Side-chain changes in a minibinder against a UBP-type domain

The target is a UBP-type domain-containing protein from Astrocoeniina.

Target sequence: MATGGLDAAGFVAVEPKRDCPHVQSLTSVSSLQVDLSKPCGTCSNVGENWLCLVCSSVFCSRYVNCHMVDHNSESGHPVVLSFSDVSVWCYGCDSYVASPLLQPIIKAAQLSKFGK

Starting binder sequence: QPHHLHAGISEEEMEKYYDDVLAKHGGKLTKDQLSAAVAKLEEKYGPSVFLEIFQQLAEYFIDEEGKVDREEVQRVIDALYDRPPPP

In silico complex, binder last:
Amino acid sequence: MATGGLDAAGFVAVEPKRDCPHVQSLTSVSSLQVDLSKPCGTCSNVGENWLCLVCSSVFCSRYVNCHMVDHNSESGHPVVLSFSDVSVWCYGCDSYVASPLLQPIIKAAQLSKFGK
Amino acid sequence: QPHHLHAGISEEEMEKYYDDVLAKHGGKLTKDQLSAAVAKLEEKYGPSVFLEIFQQLAEYFIDEEGKVDREEVQRVIDALYDRPPPP
């Protein structure tokens, strides 16, 4: 039986995947437009959104209206960046991912989220 | 769906830890001191995505003198503990 919400659930610490092939296949990351104030392209949600690192589309999380999950299903684009904490998730690997290749986009997202 | 919110570390524990660490270093941490402080948490709680994201965000706040202060560390703590988990 599940207890309260996700914040109340116990979980084990896990490490990010460092060899995600989908991150290695990303192209043109340095030219992506990064604006963490953008609303979800489908439902106009602000806040809990993700940025697709393949096409720069912005869609809300599965805890809002699942539009980034829908985008992954419809496009196959596997790698997304969180507006909430600037983490990167890969749907293809079902894991958070870390890679030096992501540094430019992570820095751009941090600047957009937090400013100077 | 993975829910790796806090690596088993309460917000109060995180705040107390960084209160102590910052006090030991005169209210600011260099990048190396921040990395060492995170490494001690990794020794106690294990390496995790949570601690890696924390370090990455805290490093963003390193100023022109190469240091991050307690207020900026709190902004990172707030961002990580007040937000719903990602997908």

All structures and binding outcomes here are computed predictions, not measurements.

1. R83A is predicted to improve binding and becomes the current lead. In the binder's C-terminal tail, Arg83 only grazes target Ser84, whereas alanine rests against target Asp85. Binder Leu80 also gains contact with Asp85, and binder Leu5 with target Tyr96, suggesting that the shorter side chain lets the binder settle closer.

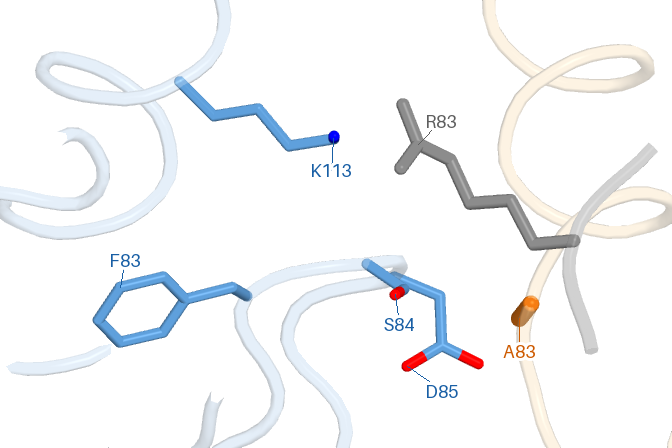
R83A near target Ser84 and Asp85, with the old side chain in gray, the new one in orange and target residues in blue. Only one of the repeated predictions is pictured each time, with dashes for its possible hydrogen bonds; some don't hold up in repeat predictions, and the text doesn't count them.

2. P47K+S48A comes out far behind in the prediction. In the loop before binder helix 3, Pro47 lies against target Glu15 and Ser48 against target Ala13. The variant cannot be placed reliably, so its contacts offer no explanation, though losing proline's rigidity may unsettle the loop.

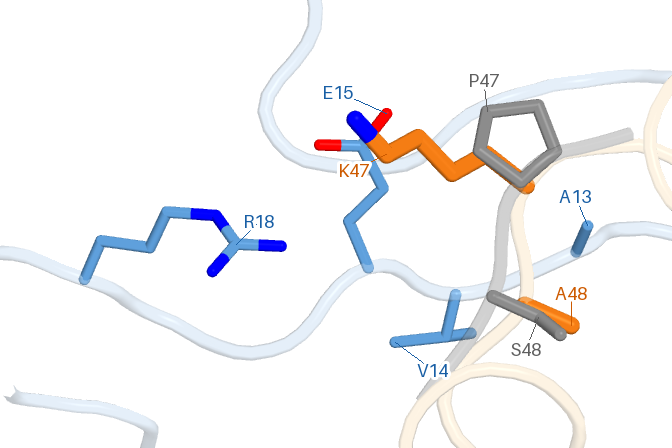
P47K+S48A beside target Ala13, Val14, Glu15 and Arg18.

3. L57N+E72D is predicted to bind much more tightly, and both changes are kept. On helix 3, Leu57 touches target Val86 and Gln110; asparagine instead hydrogen-bonds to the target's Gln110 and Asp85 backbone while meeting Phe114. On helix 4, Asp72 forms a salt bridge with target Lys116, where Glu72 had no steady partner. Binder Gln56, Arg75 and Ala79 gain contacts too, and either change could be responsible.

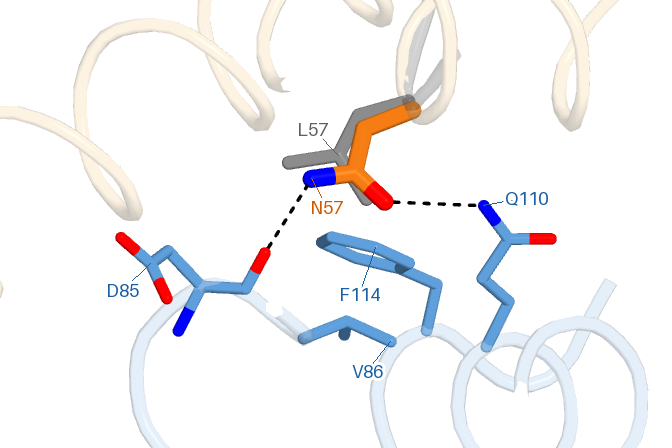
L57N among target Asp85, Val86, Gln110 and Phe114.

4. With A79K+L80F, predicted affinity is far lower. These helix 4 positions still touch target Phe114 and Asp85, respectively, but the binder shifts. Its Gln1 gains contacts, while its Arg75 loses a hydrogen bond to the target Phe114 backbone and its Ala83 and Pro84 lose their packing. The added bulk probably does not fit the original arrangement.

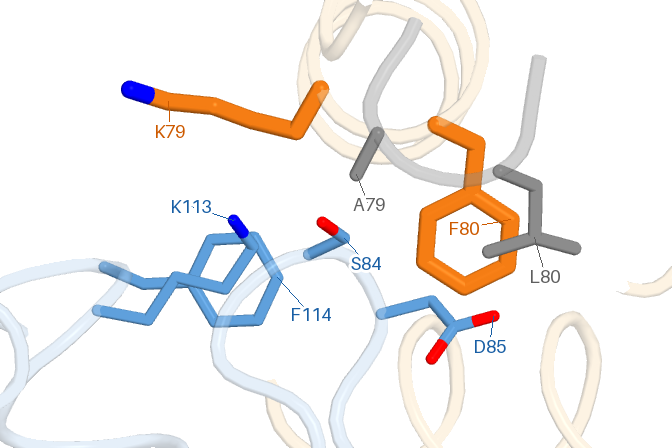
A79K+L80F near target Asp85, Lys113 and Phe114.

5. H3M leaves predicted binding about the same, and the current lead stands. Neither side chain at this N-terminal loop position holds a steady contact with the target, which may explain the indifference.

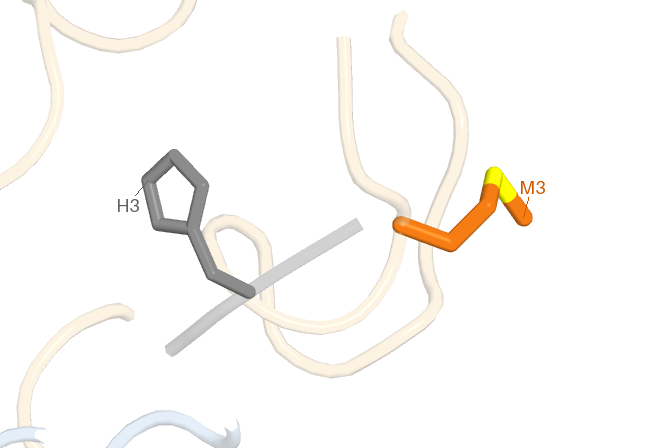
H3M, with the old binder laid onto the new pose and no target residue close enough to draw.

6. F61L+A79L is predicted to be tolerated, without advantage, and is not kept. On helix 3, Leu61 preserves phenylalanine's contacts with target Phe114 and Lys116, so the ring seems dispensable. Binder Leu79 reaches target Asp85 as well as Phe114. Binder Tyr60 gains a hydrogen bond to the target backbone and Arg75 loses one, perhaps an even exchange.

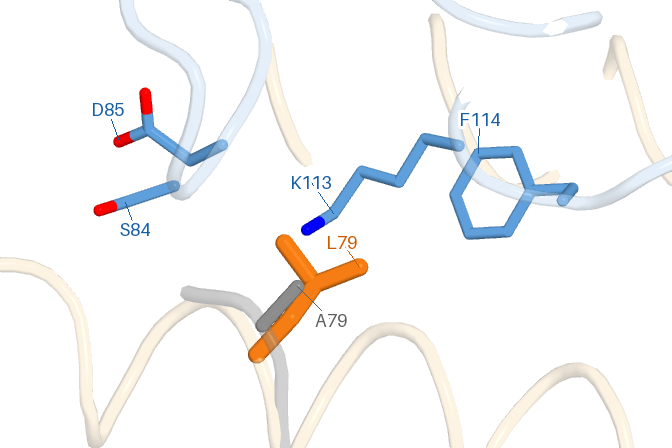
A79L beside target Asp85 and Phe114.

7. G8W+P85Y comes out level in the prediction and is set aside. Tryptophan in the N-terminal loop lies against target Phe11, which glycine hardly reached. In the tail, Tyr85 trades proline's packing against target Tyr63 for a backbone hydrogen bond and meets target Tyr96. Binder Pro86, however, loses its hold on target Arg62, Trp89 and Tyr96, possibly offsetting the gains.

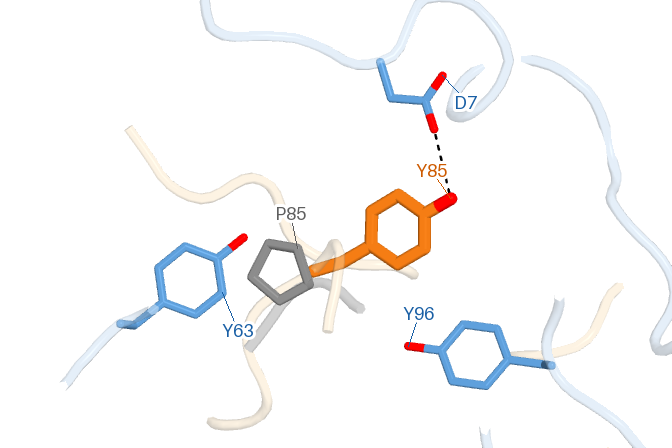
P85Y near target Asp7, Tyr63 and Tyr96.

8. I53L+P85G comes out ahead in the prediction and becomes the current lead. On helix 3, leucine keeps isoleucine's contact with target Ser87 but not with Asp85. Gly85 only skims the target Tyr63 that proline leaned on, yet binder Pro84 and Pro87 gain backbone hydrogen bonds to target Tyr63 and Arg62. Glycine's flexibility may seat the tail better, although its effect is not isolated.

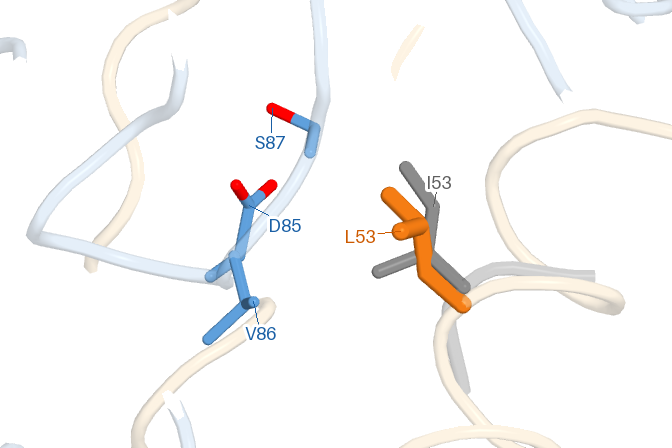
I53L beside target Asp85, Val86 and Ser87.

9. Y60N+A83L is predicted to be severely damaging. In the current lead, Tyr60 on helix 3 spreads across target Gln110, Leu111, Phe114 and Lys116, while Ala83 fits against target Asp85. No dependable complex emerges for the variant. Losing the broad ring and crowding position 83 are both plausible causes.

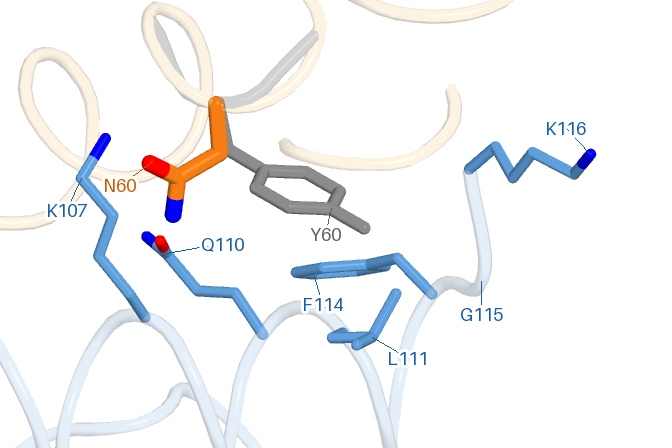
Y60N, with the variant laid onto the earlier design's pose, near target Gln110, Leu111, Phe114 and Lys116.

10. Y60F+G85S is predicted to bind more weakly. Phe60 retains most of tyrosine's contacts, exchanging target Lys116 for Lys107. Serine, like glycine, makes little contact, but binder Pro84 loses its hydrogen bond to target Tyr63, and binder Pro87 bonds to target Arg62 without the former backbone-to-backbone pairing. The cost could lie in the tail or in the missing tyrosine hydroxyl.

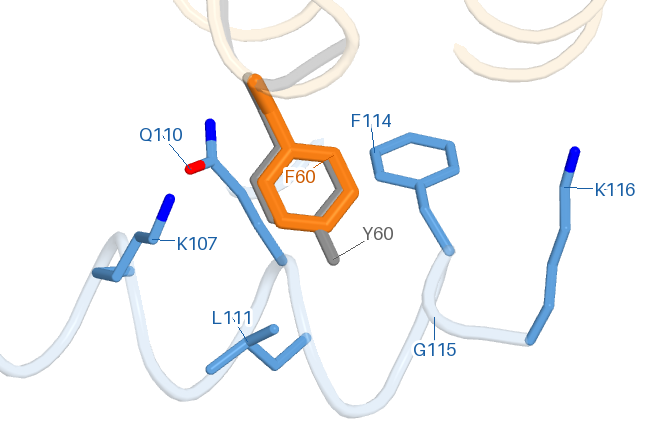
Y60F among target Lys107, Gln110, Leu111, Phe114 and Lys116.

11. H3L+L53Y falls far behind in the prediction. Binder His3 touches target Phe11 in the current lead, and Leu53 sits against target Ser87. The variant's placement is too uncertain to read contacts from, but tyrosine may be too large for the space beneath helix 3.

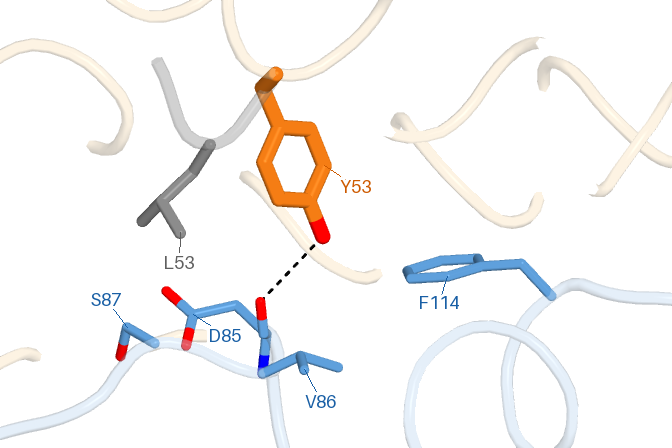
L53Y near target Asp85, Val86, Ser87 and Phe114.

12. H3P+G85V is predicted to impair binding greatly. Pro3 gives up histidine's contact with target Phe11 and only brushes Val14. Valine meets target Tyr63 more fully than glycine did, but binder Pro84 loses that tyrosine and binder Pro87 loses its backbone pairing with target Arg62. A branched side chain may restrict the tail, with the N-terminal change possibly adding to the loss.

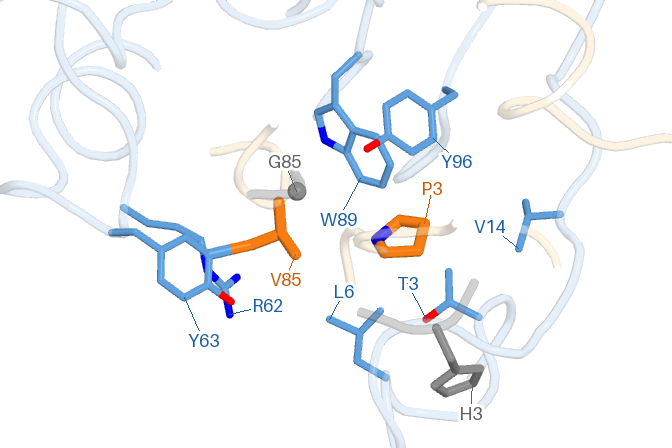
H3P+G85V with target Val14, Arg62, Tyr63 and Tyr96.

13. Predicted affinity is much lower for L53F+P86Q. The changes replace Leu53, which contacts target Ser87, and Pro86, which nestles against target Trp89 and Tyr96 while its backbone bonds to target Arg62. The variant has no trustworthy bound arrangement. An aromatic ring at 53 is again suspect, but so is the loss of proline's fit against the target's rings.

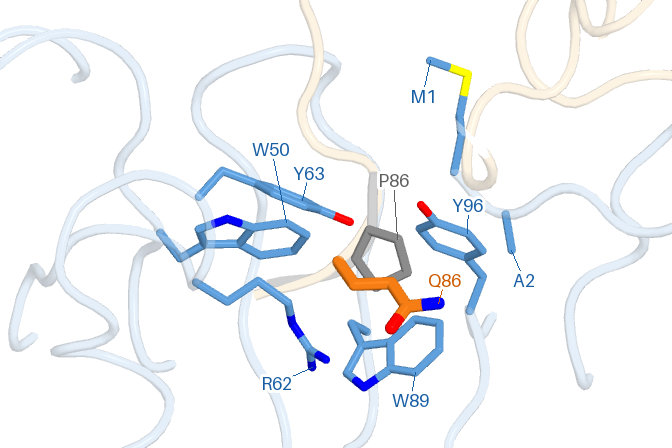
P86Q near target Arg62, Tyr63, Trp89 and Tyr96.

14. A79N+A83R comes out behind in the prediction. Asn79 exchanges alanine's nonpolar contact with target Phe114 for a hydrogen bond to the target Ser84 backbone. Arg83 touches target Ser84 as well as Asp85, but neighboring Pro84 loses its bond to target Tyr63. This agrees with the preference for alanine at 83 in variant 1, though Asn79 may contribute.

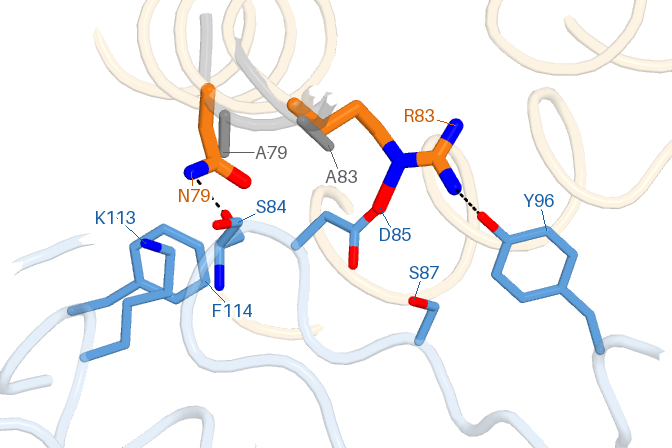
A79N+A83R beside target Ser84, Asp85 and Phe114.

15. H4W+P84Y makes little difference to predicted affinity and is not carried forward. Binder His4 touches target Val12 and Val14, whereas tryptophan touches Phe11 and Val14. Tyr84 reproduces proline's contacts with target Glu48 and Tyr63, including the backbone hydrogen bond, which apparently does not require proline.

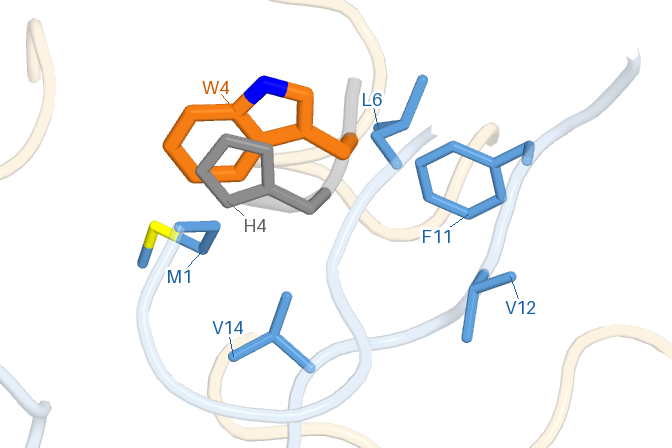
H4W near target Phe11, Val12 and Val14.

16. A79V is predicted to be neutral, so alanine stays. Valine keeps the contact with target Phe114 and adds target Asp85 and Lys113. This helix 4 site seems to have room for a somewhat larger nonpolar group without rewarding it.

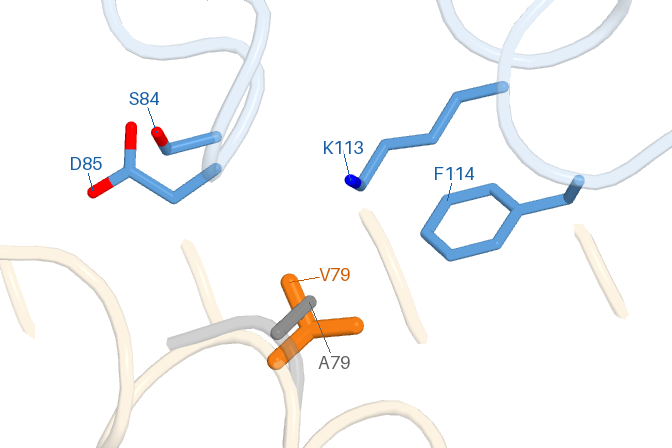
A79V among target Asp85, Lys113 and Phe114.

17. L53Q+G85F is predicted to bind far more weakly. Gln53 keeps leucine's contact with target Ser87 and adds a hydrogen bond to the target Asp85 backbone. Phe85 engages the target's aromatic residues no better than glycine, while binder Pro84 loses its bond to target Tyr63 and Pro87 its contact with target Val80. A disturbed tail, or the cost of burying an amide, may outweigh the new bond.

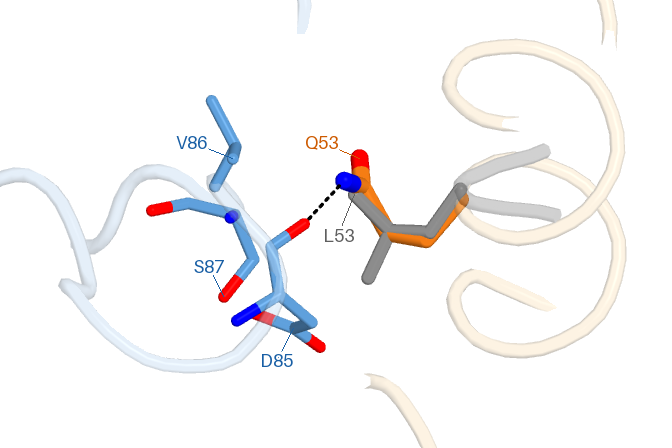
L53Q beside target Asp85, Val86 and Ser87.

18. A7G+N57D is predicted to impair binding. Gly7 loses alanine's marginal contact with target Ala13, and binder Ser48 also parts from that residue. Asp57 still bonds to target Gln110 and touches Phe114, but the bond to the target Asp85 backbone disappears. Aspartate lacks asparagine's hydrogen-bond donor, a likely cause, though the loop change cannot be excluded.

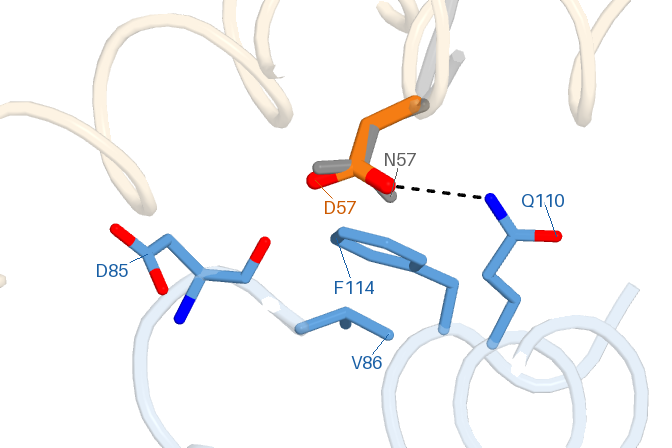
N57D among target Asp85, Val86, Gln110 and Phe114.

The best design overall is variant 8, which carries I53L+L57N+E72D+R83A+P85G. It is predicted to bind much more tightly than the starting binder, with a confidently modeled interface.

Final binder sequence: QPHHLHAGISEEEMEKYYDDVLAKHGGKLTKDQLSAAVAKLEEKYGPSVFLELFQQNAEYFIDEEGKVDREDVQRVIDALYDAPGPP

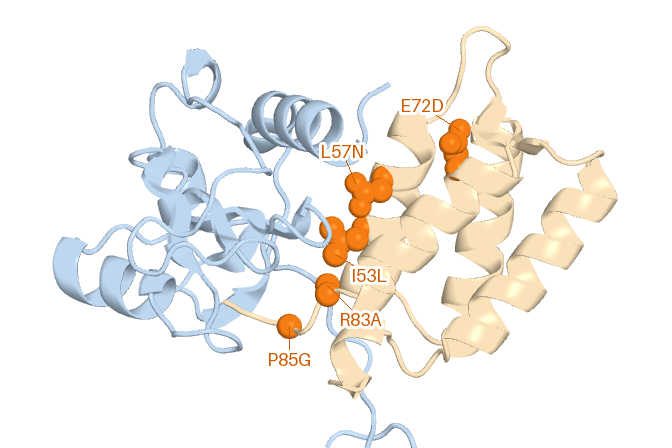
The whole final complex, with the target in pale blue, the binder in pale orange and side chains that differ from the start as orange spheres.

The predictions favor an interface built on binder helix 3 and the proline-rich tail, although most preferences are inferred from paired changes. On the helix, Val49 pairs with the target Val14 backbone and Glu52 forms a salt bridge with target Arg18; neither is varied. Position 53 favors leucine, 57 an amide that can bond to target Asp85 and Gln110, and 60 a tyrosine against the patch around target Phe114. On helix 4, aspartate at 72 accompanies the largest gain, though its salt bridge is not among the final contacts, and 79 suits a small or medium nonpolar side chain.

In the tail, the predictions favor alanine at 83, glycine at 85 and the retained prolines at 86 and 87, which lie against the target's aromatic rings while the backbone bonds to target Arg62 and Tyr63. They argue against aromatics or glutamine at binder position 53, aspartate at 57, lysine or asparagine at 79, bulk at 83, and replacing Tyr60, Gly85, Pro86 or the Pro47–Ser48 pair. Larger side chains at binder positions 4, 8 and 84 appear tolerated but bring no predicted gain.